Mutating a minibinder against the flagellar protein FliT

The target, FliT from Craterilacuibacter: MPASDALLRWQAFSALAEAAREAAEREDWALAISLGEQLAALQQDLPAVDTLKLDDAQHATLRLTLLAIQANIEQSRALMGWERDTLSEEMHHLRTSSRVLDAYSKGA

The starting binder, 93 residues long: MKKKKFSSEDKEEFIEEGEDFAERVASSDLDDEDALKEWRKVLRRFEREFEEYEKDDSDISFQLLIIYAKLLGLFQKIDMSDFRKARKLAKDA

A model of the two together, with the target as the first chain:
Amino acid sequence: MPASDALLRWQAFSALAEAAREAAEREDWALAISLGEQLAALQQDLPAVDTLKLDDAQHATLRLTLLAIQANIEQSRALMGWERDTLSEEMHHLRTSSRVLDAYSKGA
Amino acid sequence: MKKKKFSSEDKEEFIEEGEDFAERVASSDLDDEDALKEWRKVLRRFEREFEEYEKDDSDISFQLLIIYAKLLGLFQKIDMSDFRKARKLAKDA
Repeated sequence: MPASDALLRWQAFSALAEAAREAAEREDWALAISLGEQLAALQQDLPAVDTLKLDDAQHATLRLTLLAIQANIEQSRALMGWERDTLSEEMHHLRTSSRVLDAYSKGA
Repeated sequence: MKKKKFSSEDKEEFIEEGEDFAERVASSDLDDEDALKEWRKVLRRFEREFEEYEKDDSDISFQLLIIYAKLLGLFQKIDMSDFRKARKLAKDA
């Protein structure tokens, strides 16, 4: 596979990672999950990159592409973690409210 | 063993370890909870050591960056599965 074609595939992966991070920042979780599934599917087909065949501009592009993937996925994982914690707190409050209501009803 | 100036041999060792780890995660059955616990520990160790090699920027290779990007993608898939379950439970509550 030509090095330029491999780079394009990594750039497509990077674009999906950015889109998933942007969806998570908007709290569009259905879209974020769908894009994450597309990321996982695309990842299985990511090619090896023969960096010996890259010119200086392609090297710079690859470095920026990989760093962008890193930053966007790290942020997406952090945003999902925060939302999961928020959901856990909401579920805890619902159970507490239900137990209080049940206790009040039994007291009657 | 890794806390001094990075040599060419040390970088080659780290690259090989990272490649082995990524291959094991990609080819493994992710239903094994004990294996997942171990892999999360190894990922955290790898993240810490990658940060150390990044400080010595002239010696970090594109291969390490590629390995890290692949590992992040694999662990995002795992995190996504857990997140989907949490959303379903909250929706049902």

The site runs along the target's helices. Target Trp10, Leu62 and Leu66 form a nonpolar patch at one end, Ile73 lies in the middle near Gln43, Gln70, Glu74 and Arg77, and Trp29, Ile33 and Met80 form a second patch beyond. The binder lays its third helix along this surface, with some support from its second. All structures and binding outcomes here are computer predictions, not measurements.

Each mutant is made from, and compared with, the best design so far, called the parent. Mutations carry forward only when a mutant becomes the parent.

1. Q: What does I66K/K70F do in helix 3? A: It is predicted to be strongly deleterious. In the parent, binder Ile66 rests against target Trp10 and Leu66, while binder Lys70 touches Trp10 and makes a backbone hydrogen bond to target Gln43. The mutant cannot be placed reliably on the target. Burying a charge in a nonpolar patch is a plausible cause, though K70F may contribute.

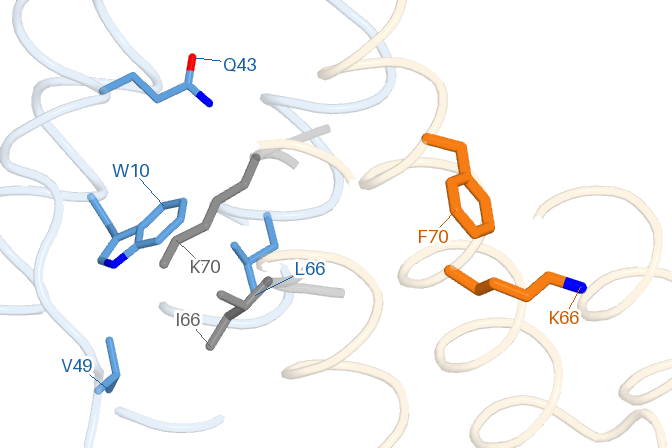
I66K/K70F laid onto the parent's pose, with old side chains gray, new ones orange, and target Trp10, Gln43, Val49 and Leu66 blue. The close-ups each come from a single predicted structure, whose polar contacts are dashed; the text goes by what most predictions agree on, which may be fewer bonds.

2. Q: How does I66F/D79E fare? A: The pair is predicted to be deleterious. Binder Phe66 keeps target Trp10 but trades Leu66 for Val49. Further along helix 3, Asp79 has a salt bridge to target Arg77, which the longer Glu79 only grazes. Keeping the charge is apparently not enough to keep the bridge, and either mutation could account for the decline.

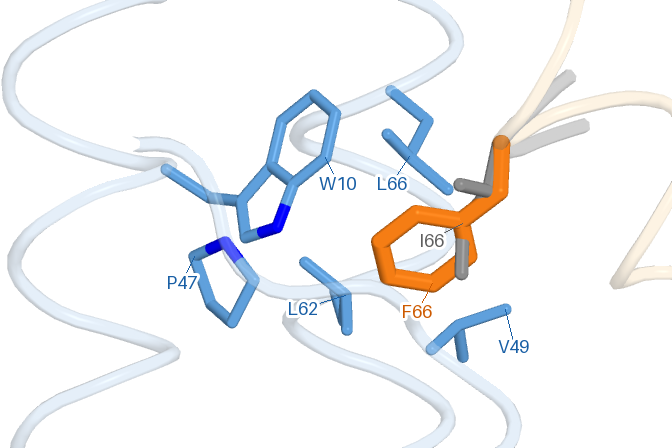
I66F beside target Trp10, Val49 and Leu66.

3. Q: What follows from I66Y/A86I? A: The predicted effect is deleterious. Binder Tyr66 meets target Trp10, Ala48 and Val49 but, like phenylalanine, loses Leu66. Binder Ile86 settles against target Arg84 and Leu87, which alanine hardly reaches. An aromatic ring may be too bulky at binder position 66, although neither ring is tested alone.

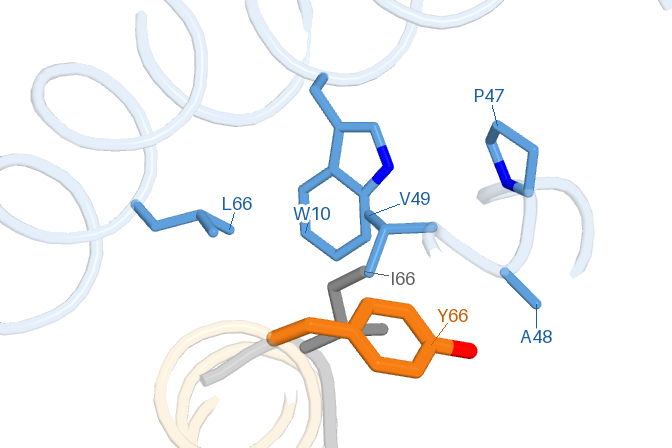
I66Y with target Trp10, Ala48, Val49 and Leu66.

4. Q: How does L72Y/L89F compare with the parent? A: It is predicted to be severely deleterious, and no dependable bound arrangement emerges. The parent's Leu72 sits centrally against target Gln70, Ile73 and Glu74, whereas its Leu89 merely brushes target Met91. Crowding by tyrosine in the middle of the interface therefore seems the likelier cause.

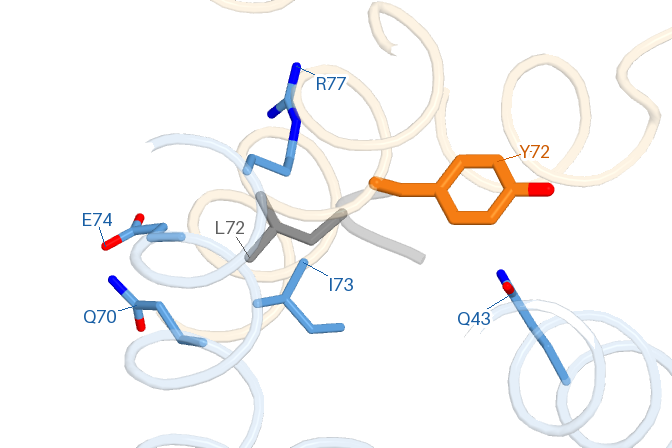
L72Y laid onto the parent's pose, near target Gln70, Ile73 and Glu74.

5. Q: What is the effect of I66V/G73A? A: This mutant is predicted to be beneficial and becomes the parent. Binder Val66 retains target Trp10 and Leu66 and adds Val49. Binder Ala73 rests on target Gln43, which glycine scarcely touches. A compact branched residue seems to suit the patch, and alanine may both fill a small gap and steady helix 3, but their shares cannot be separated.

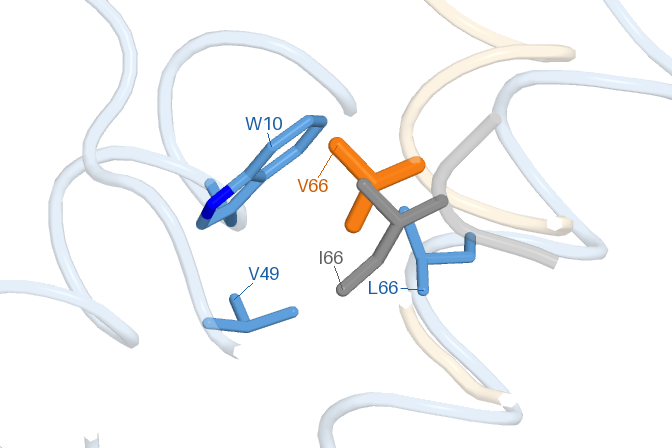
I66V among target Trp10, Val49 and Leu66.

6. Q: What happens with D79M/M80E? A: A deleterious effect is predicted. Binder Met79 lies against target Arg77 and Met80 but cannot form aspartate's salt bridge. Binder Glu80 keeps target Ile33, loses Gly36 and brings its negative charge close to target Glu37. Removing an attraction while adding a repulsion probably outweighs the contacts gained elsewhere.

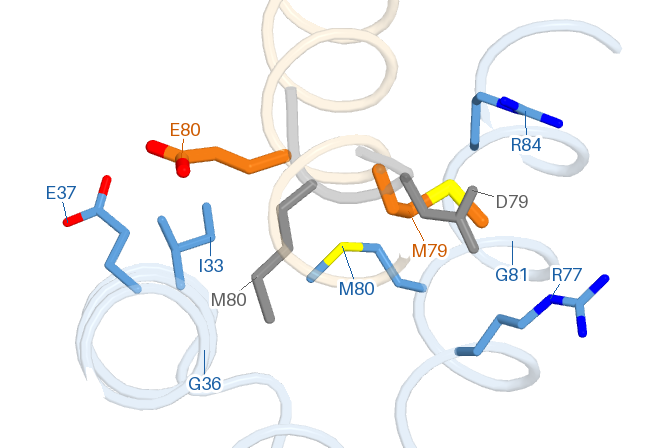
D79M/M80E with target Ile33, Glu37, Arg77 and Met80.

7. Q: Where does F62L/Q76A leave the design? A: The pair is predicted to be neutral, so the parent stays. Binder Leu62 holds target His59 and Arg63, as phenylalanine does, and exchanges target Leu66 for Val49 and Leu62. Binder Ala76 keeps target Arg77 but loses Ile73. Either both smaller side chains are tolerated, or their effects cancel.

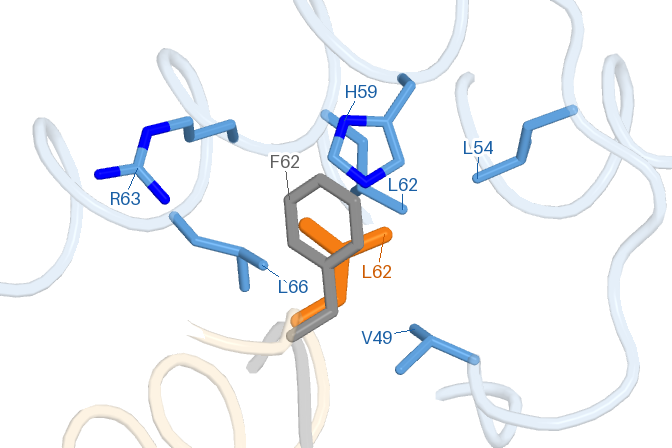
F62L near target Val49, His59, Leu62 and Arg63.

8. Q: What comes of A73M/A86L? A: It is predicted to be deleterious. Binder Met73 reaches beyond target Gln43 to Trp10, Phe13, Leu46 and Ile73, and binder Leu86 engages target Arg84 and Leu87. Meanwhile, binder Phe50 loses target Leu67 and binder Met80 loses target Gly36. The added bulk may shift the helix, so touching more residues need not mean fitting better.

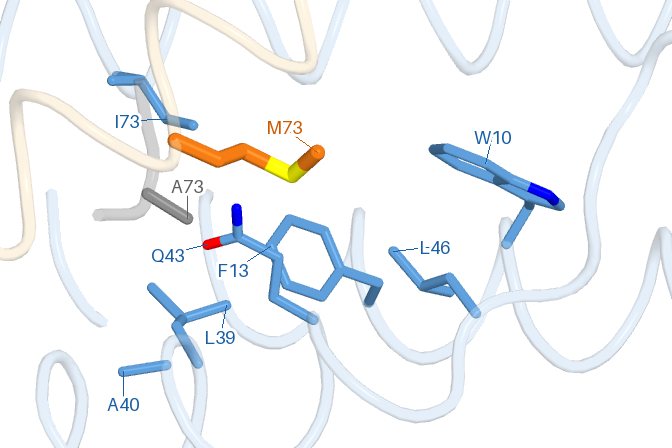
A73M amid target Trp10, Phe13, Gln43, Leu46 and Ile73.

9. Q: How does F50L/L72F turn out? A: The prediction is strongly deleterious. In helix 2, Leu50 gives up phenylalanine's contacts with target Leu67 and Gln70. Binder Phe72 keeps target Ile73 and Glu74 but trades Gln70 for Arg77. Both mutations thus withdraw packing from Gln70. Together with mutant 4, this suggests that rings fit poorly at binder position 72, without isolating the effect.

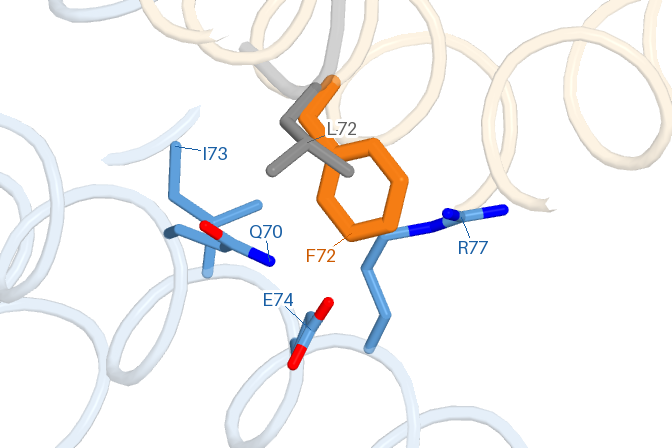
L72F beside target Gln70, Ile73, Glu74 and Arg77.

10. Q: What does E19R/Q76M do? A: It is predicted to be beneficial, and both mutations pass into the new parent. Binder position 19, in helix 1, has no lasting target contact before or after. Binder Met76 touches target Ile73 and Arg77 just as glutamine does, but its nonpolar chain may better suit isoleucine and the hydrocarbon stem of arginine. New hydrogen bonds also link binder Glu54 to target Gln70 and the backbone of binder Ile60 to target Arg63. An indirect contribution from Arg19 remains possible.

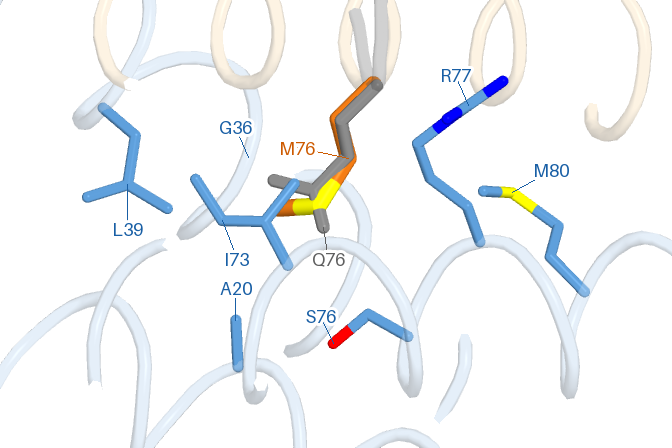
Q76M with target Ala20, Ile73, Ser76 and Arg77.

11. Q: What results from F62Y/A86Y? A: These mutations are predicted to be deleterious together. Binder Tyr62 adds hydrogen bonds to target His59 and swaps target Leu54 for Leu66, while binder Tyr86 leans on target Arg84 and Met91. In between, contacts from binder Glu54, Phe75 and Met80 are lost. Larger residues toward both ends of helix 3 may disturb the fit in the middle.

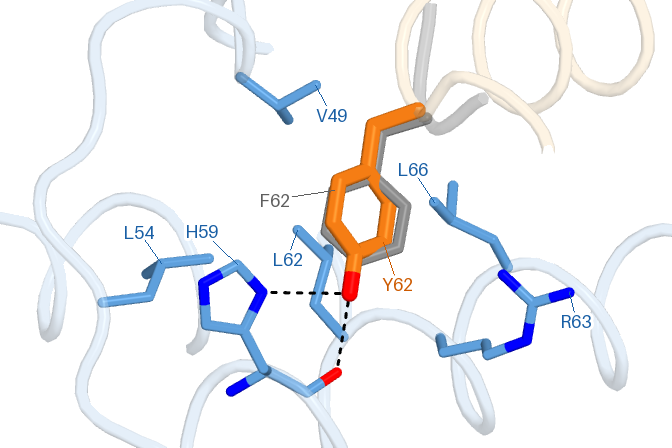
F62Y near target Leu54, His59, Arg63 and Leu66.

12. Q: How does F62L/M80G fare? A: A beneficial effect is predicted, making this the parent. Binder Leu62 keeps target His59 and Arg63 and gains Val49 in place of target Leu54 and Leu62. Binder Gly80 surrenders nearly all of methionine's packing on target Ile33, Gly36 and Met80. Binder Leu65 gains a backbone hydrogen bond to target Gln70, but binder Glu47 loses its salt bridge to target Arg77. The contacts do not clearly explain the gain; smaller side chains may let the helix seat better.

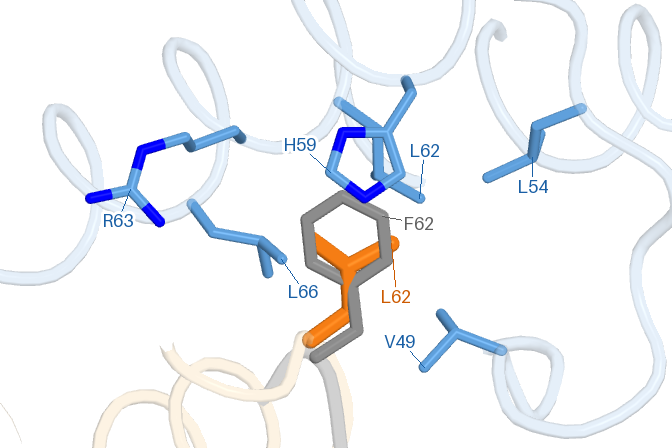
F62L beside target Val49, His59 and Arg63.

13. Q: What is the effect of F75G/A93N? A: It is predicted to be neutral and is not kept. Binder position 75 only skims target Arg77 with or without its ring, and the terminal Asn93 touches target Met91 as alanine does. Neither side chain appears to bear much of the interface.

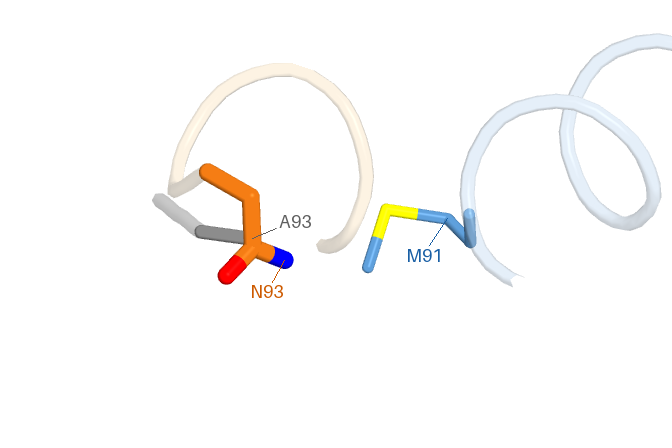
A93N next to target Met91.

14. Q: What happens with A22L/L89H? A: The predicted outcome is neutral, leaving the parent in place. In helix 1, Leu22 just reaches target Gln43, where alanine has no stable contact. Binder His89, like leucine, grazes target Met91, and it also nears Arg95. Such glancing contacts probably matter little.

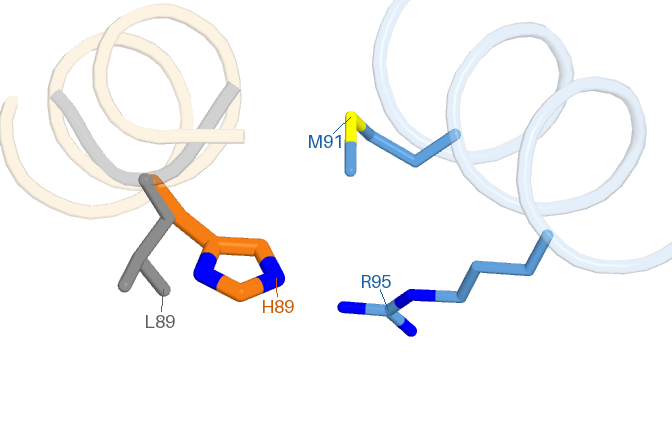
L89H near target Met91 and Arg95.

15. Q: What does L43M/E54K do in helix 2? A: This pair is also predicted to be neutral and is left behind. Binder position 43 stays at the fringe of target Arg77, and position 54 has no steady partner either way. Binder Glu47 regains its bridge to Arg77 while binder Tyr68 loses target Glu74, shifts that may offset each other.

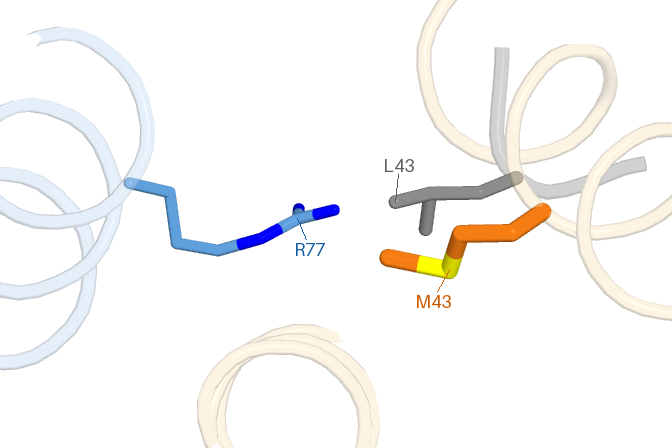
L43M beside target Arg77.

16. Q: How does A73G/D82E compare with the parent? A: It is predicted to be strongly deleterious. Binder Ala73 nestles against target Leu39 and Gln43, whereas glycine makes only faint contacts. Binder Glu82 also loosens aspartate's contact with target Arg84. Since alanine arrives with a gain in mutant 5 and leaves with a loss here, its methyl group probably matters, though both comparisons include a second mutation.

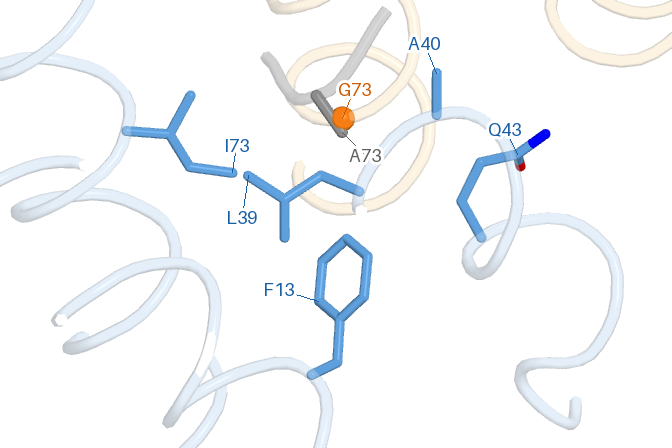
A73G with target Phe13, Leu39, Ala40 and Gln43.

17. Q: What follows from L62M/Y68K? A: The mutant is predicted to be deleterious. Binder Met62 keeps leucine's partners and adds target Leu62 and Leu66. Binder Lys68 still touches target Gln70, but replaces tyrosine's packing and hydrogen bond at target Glu74 with a salt bridge. A flexible ion pair may be worth less than a well-seated ring, or methionine may fit less neatly than leucine.

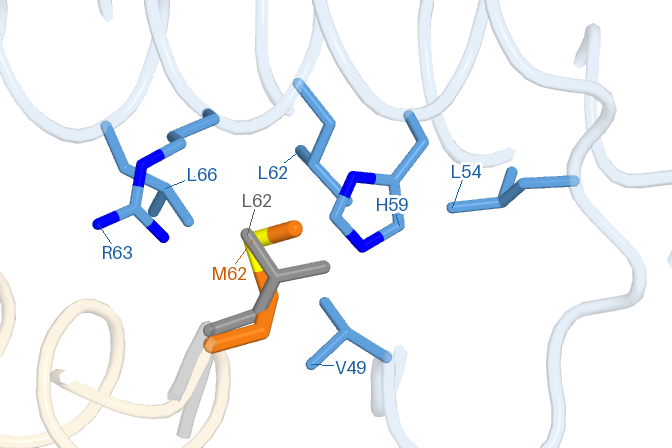
L62M among target Val49, His59, Leu62, Arg63 and Leu66.

The best design overall is mutant 12, which carries E19R/F62L/I66V/G73A/Q76M/M80G and is predicted to bind far better than the starting binder.

Its sequence: MKKKKFSSEDKEEFIEEGRDFAERVASSDLDDEDALKEWRKVLRRFEREFEEYEKDDSDISLQLLVIYAKLLALFMKIDGSDFRKARKLAKDA

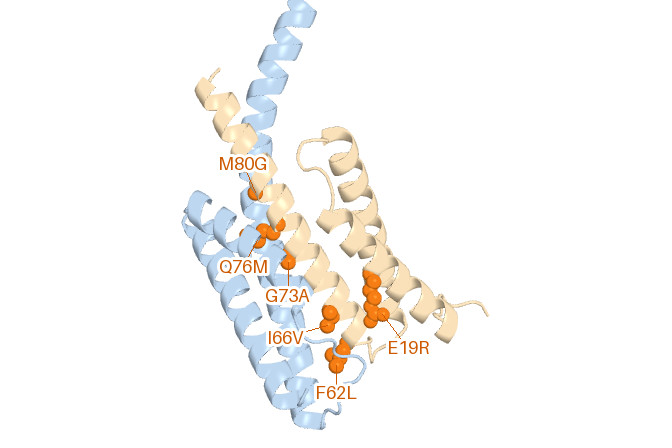
The final complex, with the target pale blue, the binder pale orange and side chains that differ from the start as orange spheres.

What this target wants must be inferred from paired mutations, but the predictions favor a third helix lined with modestly sized nonpolar side chains. Binder Leu62, Leu65 and Val66 cover the region around target Trp10, Val49, Arg63 and Leu66. In the middle, the favored binder residues are leucine at 72 against target Ile73, alanine at 73 against target Leu39 and Gln43, and methionine at 76 against target Ile73 and Arg77. Binder position 80 can do without a side chain.

Around this core, the predictions favor keeping binder Tyr68 on target Gln70 and Glu74, and binder Asp79 paired with target Arg77. Binder Phe83 on the target's Trp29 and Ile33 patch, and binder Arg84 bridging to target Glu37, appear in both the starting and final interfaces but are never mutated.

The predictions disfavor mutants with lysine or a ring at binder position 66, a ring at 72, glycine or methionine at 73, extra bulk at 86, or an acid at 80 beside target Glu37. Changes at the fringe often make little difference, and added contacts do not by themselves improve predicted binding.